Target, galectin-2 from Boreoeutheria: MTGELEVKNMDMKPGSTLKITGSIADGTDGFVINLGQGTDKLNLHFNPRFSESTIVCNSLDGSNWGQEQREDHLCFSPGSEVKFTVTFESDKFKVKLPDGHELTFPNRLGHSHLSYLSVRGGFNMSSFKLKE

Starting design, a 74-residue minibinder: LKNYKKGKYVVELSNSKGYTFELEGVDTEEQALKLAQNLFDLFKDMGSVLVEVFIVNEKGELEFVDVFEKVVLV

A model of the two together, with the target as the first chain:
């Protein structure tokens, strides 16, 4: 499978909001949205997992994953179109899910600018808006 | 009317398959052009694509800086 989205040279700063629109593939086990510095420096790894009925968040520093943070409020469904937002506040991320529920995840790696976005798995990000 | 931050760059992508991306708040022209090139390279093989770079002027309006464009005729 080709066509995974990978955005480099982004300039996401404290206070910035990323508004995401996309579709979730039928029959997928989940998807991933990563924000960070590059493939091996992820400040936020956001991973809804349908097979586990949970959202898993983590950070990646080189080859080292941090401790998983799990959220059981899974309001995503395979085969649906969704809109949700990620707000970067220098010490944490806030993710407003499609139904309005918010989760937070600490910025463990501590970078104050995010340059990298990637999408993996069964998510087709058809639109995003990075607003400062 | 949108409230863009003056003196910052905006990069906008649209393509023939309905993808639309907008990234505000880019600090320098060099960074905006690199971002635009990255987006263009991602979509140049998926049909027609337009990636525009703007600077936000003193009136808060977008002024054209550059464009990366591919038109696929059918």
């Amino acid at each position: 499978m080709t066509g995974e989205l990978e955005v480099k040279n982004m300039d996401m700063k404290p206070g910035s909001t990323l508004k995401i629109t996309g579709s979730i593939a039928d029959g997928t086990d989940g998807f991933v949205i990563n924000l960070g510095q590059g493939t091996d420096k992820l400040n936020l790894h956001f991973n809804p997992r349908f097979s586990e009925s949970t959202i898993v968040c983590n950070s990646l520093d080189g080859s080292n994953w941090g401790q998983e943070q799990r959220e059981d409020h899974l309001c995503f469904s395979p085969g649906s179109e969704v809109k949700f937002t990620v707000t970067f506040e220098s010490d944490k991320f806030k993710v407003k899910l499609p139904d309005g529920h918010e989760l937070t995840f600490p910025n463990r790696l501590g970078h104050s600018h995010l340059s990298y976005l990637s999408v993996r798995g069964g998510f087709n990000m058809s639109s995003f808006k990075l607003k400062e | 009317l949108k409230n863009y931050k003056k003196g910052k760059y905006v990069v906008e992508l649209s393509n023939s398959k309905g993808y639309t991306f907008e990234l505000e708040g880019v600090d320098t022209e060099e960074q905006a052009l690199k971002l635009a090139q990255n987006l263009f390279d991602l979509f140049k093989d998926m049909g027609s694509v337009l990636v525009e770079v703007f600077i936000v002027n003193e009136k808060g309006e977008l002024e054209f800086v550059d464009v990366f464009e591919k038109v696929v005729l059918v």

The site lay along a sheet edge of the target, spanning Asn124 to Glu132 and the neighbouring stretch from Met1 to Lys13. The binder's second strand paired with the target backbone at Ser126, Phe128 and Leu130, while its helix rested against target Leu5 and Val7 to Asp11. All structures were modelled, and every statement about binding is a prediction from those models, not a measurement. Each mutant was built on the best design so far, the incumbent, and compared with it.

## Mutant 1: Tyr19Arg

Binder Tyr19, on the pairing strand, hydrogen-bonded to target Asn124 and lay against Asn124, Met125 and Ser126. With Tyr19Arg, the predicted grip on the target loosened greatly. Arginine kept the hydrogen bond but packed only against Ser126, suggesting that a flexible, charged chain covered this surface less well than a flat ring.

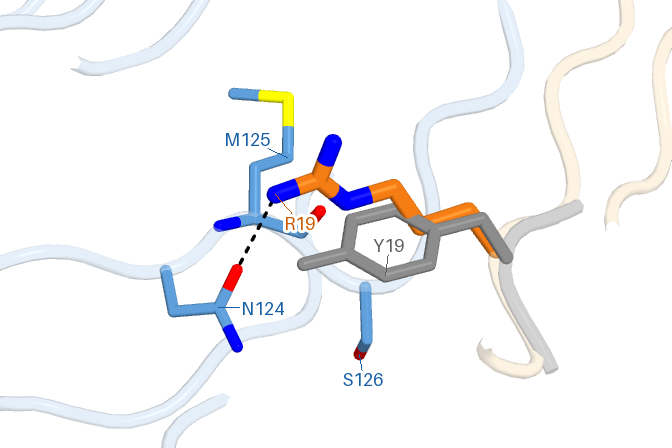
Tyr19Arg beside target Asn124, Met125 and Ser126, with the old side chain gray, the new one orange and target residues blue. Here and below, any dashes link polar atoms that lie close in one sampled model; the description keeps to bonds found in a majority of the models.

## Mutant 2: Tyr19Arg and Thr20Ser

Tyr19Arg was combined with a change at binder Thr20, which paired with the backbone of target Ser126 and Phe128 and hydrogen-bonded to Ser127. The computed outcome against the incumbent was strongly negative for binding. Arg19 bonded to target Asn124 and the Met125 backbone without the ring's packing, and Ser20 lost the Phe128 pairing and one bond to Ser127. Since Tyr19Arg alone had been very costly, the serine could not be judged.

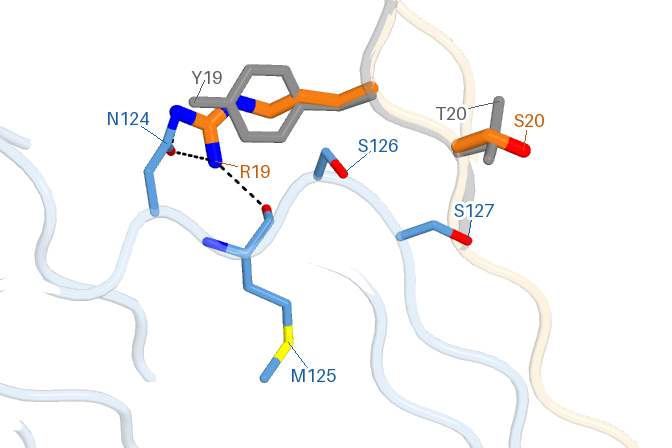
Tyr19Arg and Thr20Ser with target Asn124 to Ser127.

## Mutant 3: Glu22Lys

Binder Glu22 sat mid-strand, its backbone paired with target Phe128 and Leu130. Relative to the incumbent, Glu22Lys seemed in the model to strongly disfavor complex formation. No reliable placement of the binder emerged. Repulsion between the new lysine and nearby target Lys129 was a plausible cause.

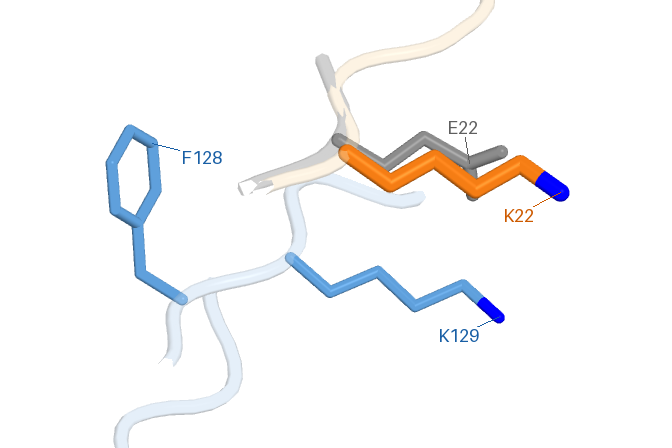
Glu22Lys with target Phe128 and Lys129.

## Mutant 4: Asn38Phe

Binder Asn38, on the helix, leaned on target Lys8 and hydrogen-bonded to its backbone. What Asn38Phe produced was much weaker predicted binding. The complex could not be modelled with confidence. Phenylalanine cannot make that side-chain bond, and its ring may have been too bulky for a helix lying so close to the target.

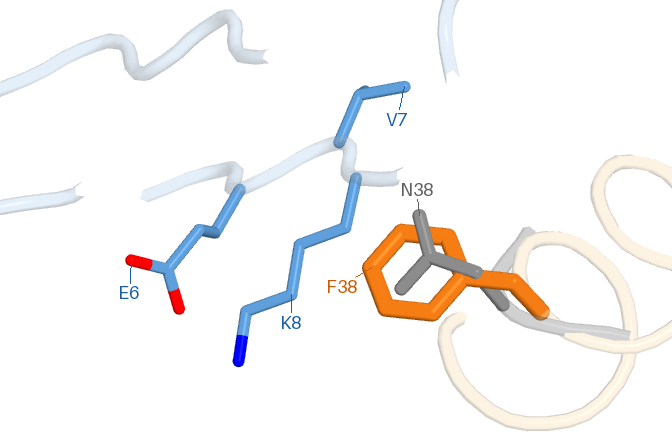
Asn38Phe with target Glu6, Val7 and Lys8.

## Mutant 5: Glu22Asp

Glu22Asp shortened the binder residue paired with target Phe128 and Leu130 while preserving its charge. The modelled grip loosened. The backbone bonds survived and Asp22 gained contact with target Lys129, so the contacts did not explain the decline. Aspartate's lower propensity for β-strands may have contributed.

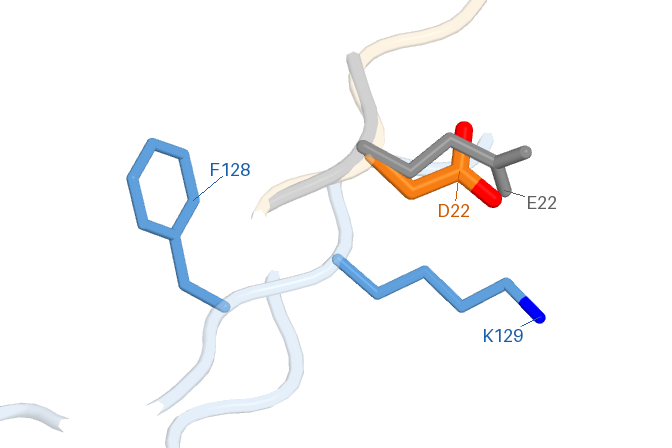
Glu22Asp with target Phe128 and Lys129.

## Mutant 6: Asp27Glu

Binder Asp27, in the loop after the pairing strand, formed a salt bridge with target Lys13 and a backbone hydrogen bond with Asp11, whose negative charge lay close to its own. Computed against the incumbent, Asp27Glu was positive for binding, and it became the new incumbent.

Glu27 kept the salt bridge, lost the hydrogen bond and lay near target Asp11 and Glu132. Elsewhere, binder Lys8 gained a salt bridge to target Glu132, and binder Gln31 exchanged packing on target Asp11 for a bond to the Asn9 backbone. The longer side chain may have let the loop and helix settle more favorably.

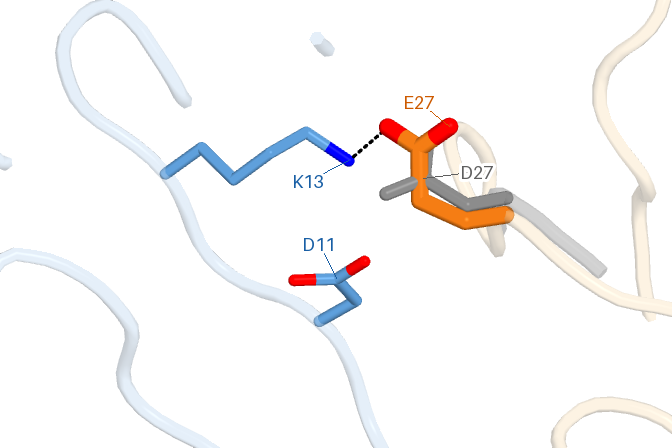
Asp27Glu with target Asp11 and Lys13.

## Mutant 7: Lys5Arg

Binder Lys5, in an early loop, rested against target Glu132. Relative to the incumbent, Lys5Arg was predicted to disfavor complex formation. Arg5 added a salt bridge to that glutamate, but binder Gln31 lost its bond to the target Asn9 backbone and returned to Asp11. An exposed ion pair may have been worth too little to offset that rearrangement.

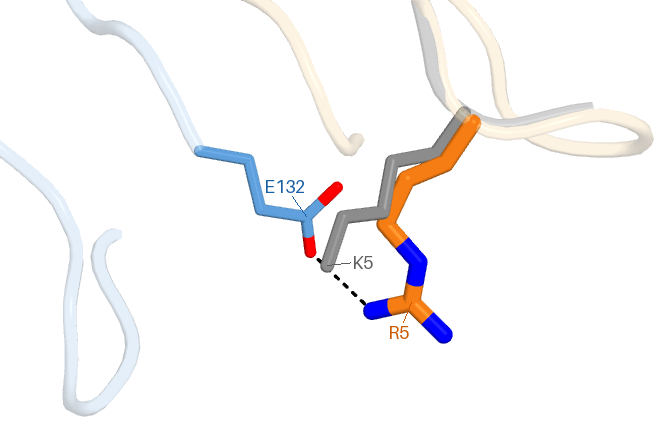
Lys5Arg with target Glu132.

## Mutant 8: Leu35Ser and Met46Ile

Binder Leu35 packed from the helix onto target Asn9 and Met10, and binder Met46, in the following loop, onto target Met1. Together, Leu35Ser and Met46Ile produced far weaker computed binding. Ser35 offered only a hydrogen bond to the target Asn9 backbone, and Ile46 scarcely reached Met1. The bonds that binder Lys8 and Gln31 had gained with Asp27Glu also vanished. Lost nonpolar packing was a likely cause, though neither change was isolated.

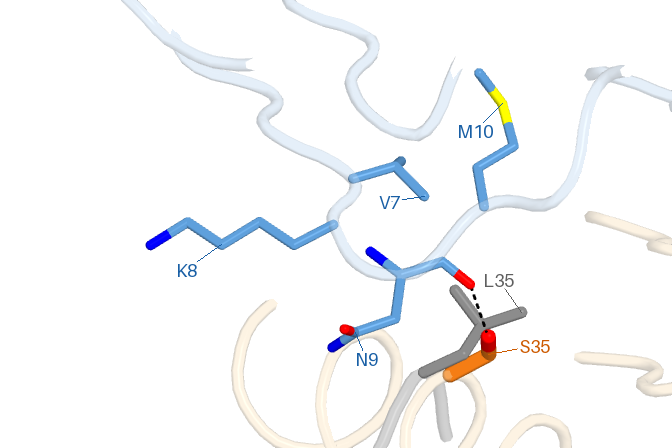
Leu35Ser with target Val7 to Met10.

## Mutant 9: Tyr19His

In the incumbent, binder Tyr19 also touched target Met1 and bonded to its backbone, besides its contacts with Asn124 to Ser126. Tyr19His loosened the predicted grip. Histidine bonded to the target Met125 backbone and packed on Ser126, but lost Met1 and Asn124. Its smaller ring probably could not span the two target segments.

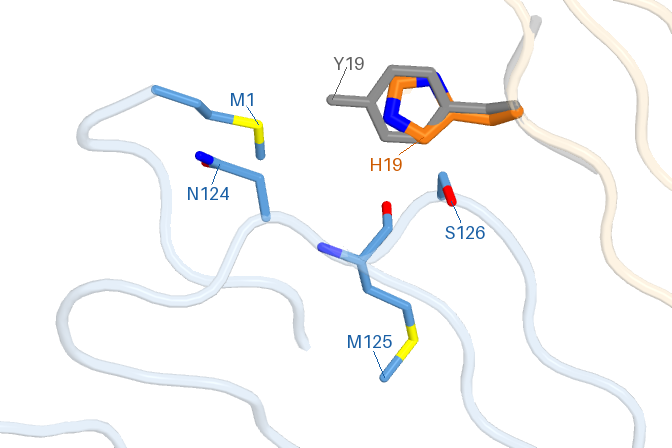
Tyr19His with target Met1 and Asn124 to Ser126.

## Mutant 10: Lys6Asn and Thr20Ser

Binder Lys6, in a loop, had no persistent target contact, whereas Thr20 bonded to target Ser126, Ser127 and Phe128. For Lys6Asn with Thr20Ser, the computed result was positive for binding, and the double mutant became the incumbent.

Asn6 likewise stayed clear of the target. Ser20 gave up one bond to Ser127 but, with Tyr19 present, kept the full backbone pairing. Binder Lys2 came near the like charge of target Lys131. These contacts did not account for the gain, and neither change could be credited alone.

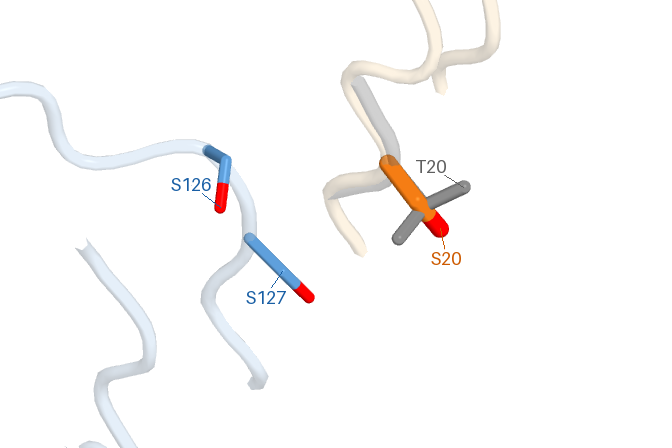
Thr20Ser with target Ser126 and Ser127.

## Mutant 11: Glu24Asp

Binder Glu24, near the strand's end, paired with the backbone of target Leu130 and lay against Lys131. Glu24Asp seemed to leave modelled complex formation essentially unaffected, and the incumbent stayed. Asp24 added a salt bridge to target Lys131 and a bond to the Glu132 backbone, while binder Gln31 lost its bonds to the target Asn9 and Met10 backbone. Gains and losses may have cancelled.

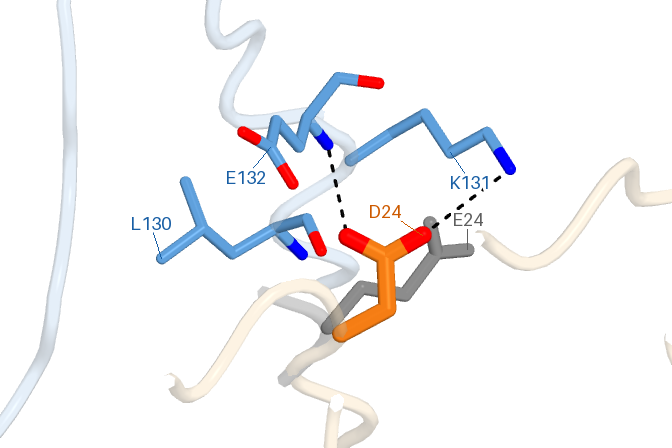
Glu24Asp with target Leu130, Lys131 and Glu132.

## Mutant 12: Glu27Lys

Binder Glu27 formed a salt bridge with target Lys13 while lying near the acidic Asp11 and Glu132. The charge reversal Glu27Lys produced weaker predicted binding. Lys27 only grazed target Asp11 and Lys13, and binder Gln31 and Leu35 both lost contact with target Met10, although new bonds appeared at binder Lys5 and Asn38. A positive charge beside target Lys13 may have unsettled this corner.

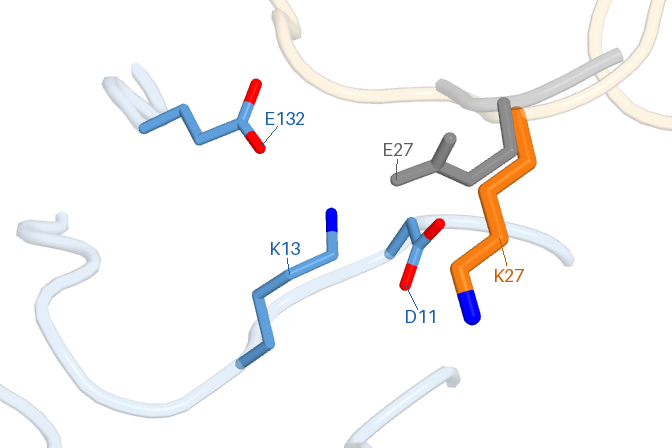
Glu27Lys with target Asp11, Lys13 and Glu132.

## Mutant 13: Tyr19Gln

Tyr19Gln replaced the binder ring spanning target Met1 and Asn124 to Ser126 with an amide. The computed grip loosened sharply. Like histidine, glutamine held only the target Met125 backbone and Ser126, and binder Gln31 also lost its bonds to the target backbone. All three replacements thus suggested that hydrogen bonding could not substitute for tyrosine's broad packing.

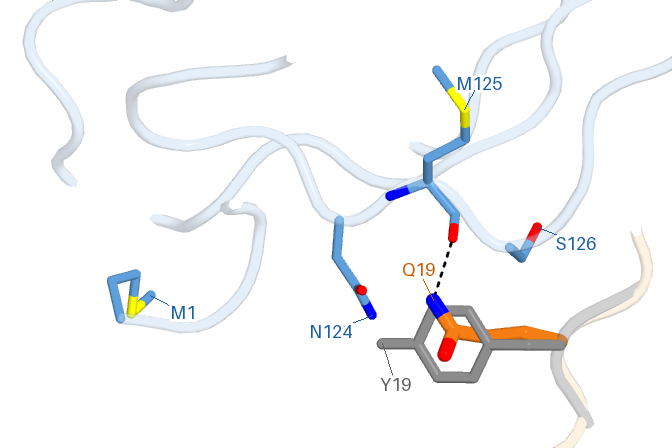
Tyr19Gln with target Met1 and Asn124 to Ser126.

## Mutant 14: Glu27Gln

Glu27Gln removed the charge from the binder residue bridged to target Lys13, leaving its length unchanged. The computed outcome was about flat for binding, and Glu27 was retained. Gln27 hydrogen-bonded to target Asp11, giving up the salt bridge but also the proximity of like charges. The bridge therefore appeared dispensable, with length and the absence of positive charge mattering more.

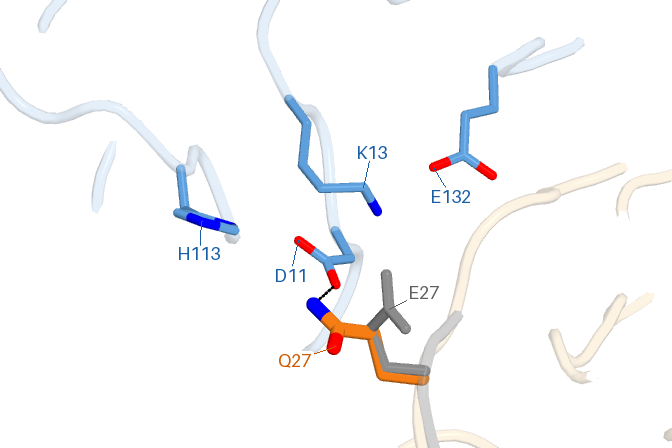
Glu27Gln with target Asp11, Lys13, His113 and Glu132.

## Mutant 15: Leu23Ile and Gly25Glu

Binder Leu23 nestled against target Met10, Phe128 and Leu130, and the backbone of binder Gly25 bonded to target Lys13. Relative to the incumbent, Leu23Ile with Gly25Glu was predicted to strongly disfavor complex formation. The model found no dependable arrangement of the two proteins. Isoleucine's branching may have fitted the hydrophobic patch poorly, or glutamate may have crowded the strand's end; the two effects were not separated.

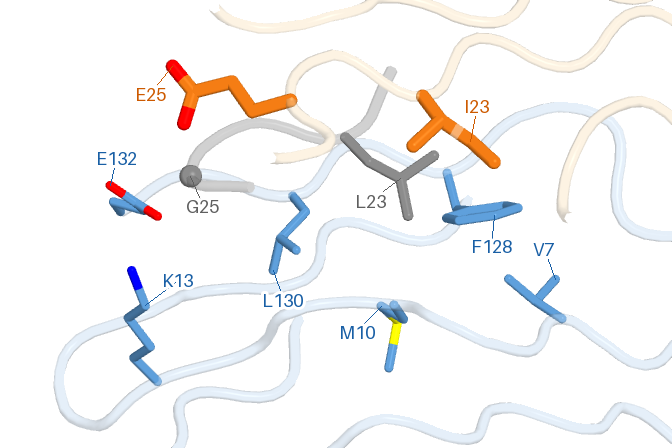
Leu23Ile and Gly25Glu with target Val7, Met10, Lys13, Phe128, Leu130 and Glu132.

## Mutant 16: Phe43His

Binder Phe43, on the helix, packed against target Met1. What Phe43His produced was much weaker modelled binding. His43 bonded to the target Glu6 backbone instead, and the binder shifted. Binder Phe21 gained contacts with target Val7 and Leu117, while binder Lys8 lost its salt bridge to target Glu132. The polar ring probably failed to replace a hydrophobic anchor.

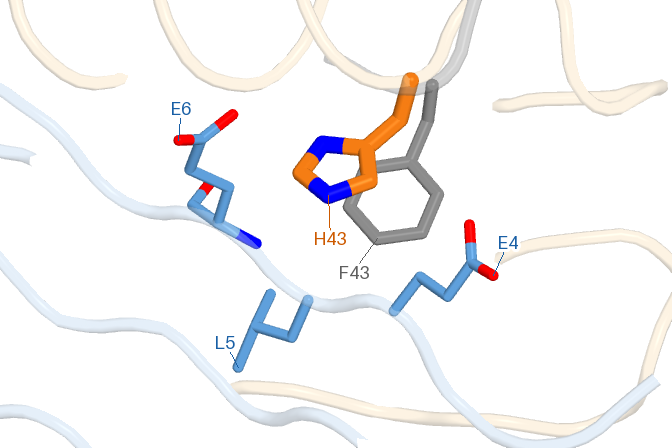
Phe43His with target Glu4, Leu5 and Glu6, the old binder superimposed on the new pose.

## Mutant 17: Glu22Asp

Glu22Asp was tried on the updated incumbent, where binder Glu22 still paired with target Phe128 and Leu130. The predicted grip again loosened. Asp22 kept the pairing and touched target Lys129, but neighbouring binder Leu23 lost contact with target Met10. This was consistent with aspartate subtly disturbing the strand.

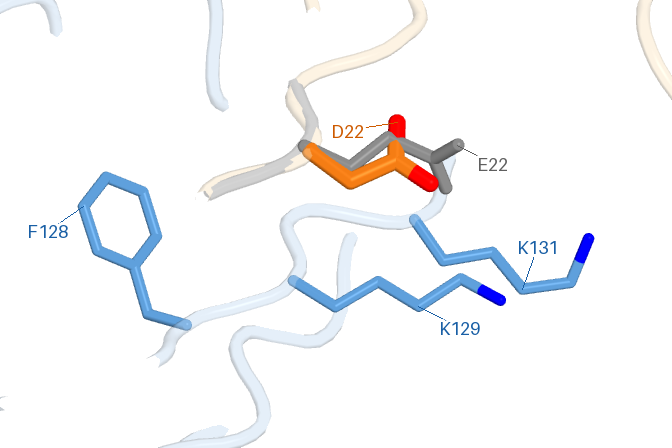
Glu22Asp with target Phe128, Lys129 and Lys131.

## Mutant 18: Glu24Asp and Asn38Ser

Binder Glu24 lay along target Leu130 and Lys131, and binder Asn38 held target Lys8. For Glu24Asp with Asn38Ser, the computed result was roughly flat for binding, and neither change was adopted. Asp24 again bonded to target Lys131 and Glu132, and Ser38 to target Asn9, while binder Gln31 lost its bonds to the target backbone and Leu35 its contact with Met10. As Glu24Asp alone had been neutral, position 38 appeared to tolerate a small polar residue.

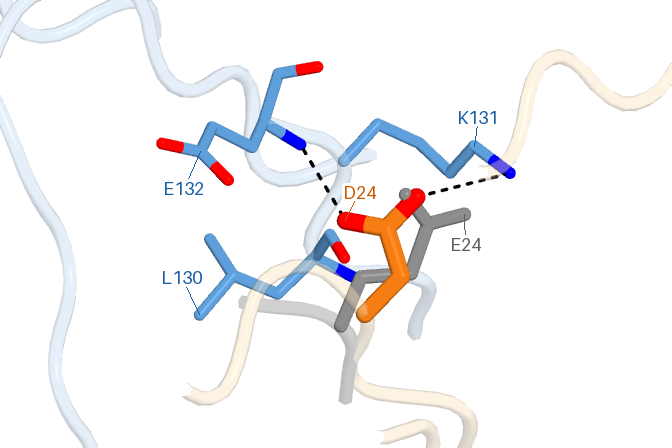
Glu24Asp with target Leu130, Lys131 and Glu132.

The best design overall was mutant 10, carrying Lys6Asn, Thr20Ser and Asp27Glu. Its interface was modelled with confidence, and its predicted binding was far better than that of the starting design.

Final design: LKNYKNGKYVVELSNSKGYSFELEGVETEEQALKLAQNLFDLFKDMGSVLVEVFIVNEKGELEFVDVFEKVVLV

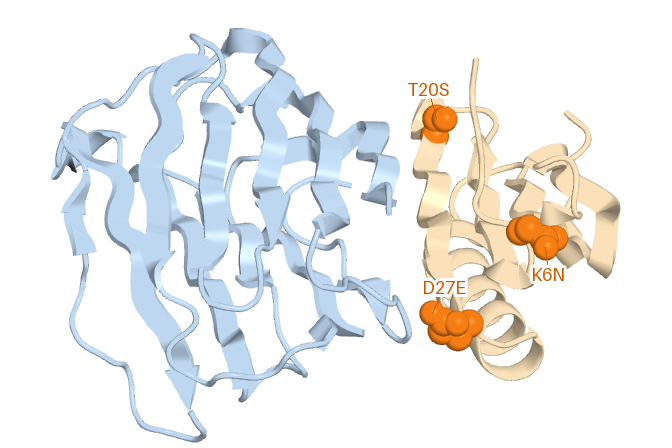
The final complex, with the target pale blue, the binder pale orange and side chains differing from the start as orange spheres.

For this target, the predictions favored a binder strand paired with target Ser126, Phe128 and Leu130 through positions 20, 22 and 24. Binder Tyr19 supplied a broad ring across target Met1 and Asn124 to Ser126, while binder Phe21 and Leu23 covered the hydrophobic patch of target Leu5, Met10, Phe128 and Leu130. From the helix, binder Leu35, Leu39 and Phe43 added nonpolar packing on target Met10, Val7 and Met1. Among the binder's polar positions, the models preferred glutamate at 22 and glutamate or glutamine at 27, and accepted either acid at 24 and asparagine or serine at 38.

The predictions argued against replacing binder Tyr19, and against lysine at 22 or 27, aspartate at 22, arginine at 5, a bulky ring at 38 and a polar ring at 43. Changes at 23 with 25, and at 35 with 46, were costly as pairs. An added salt bridge did not by itself ensure better predicted binding, so preserving strand pairing and close packing appeared the safer priority.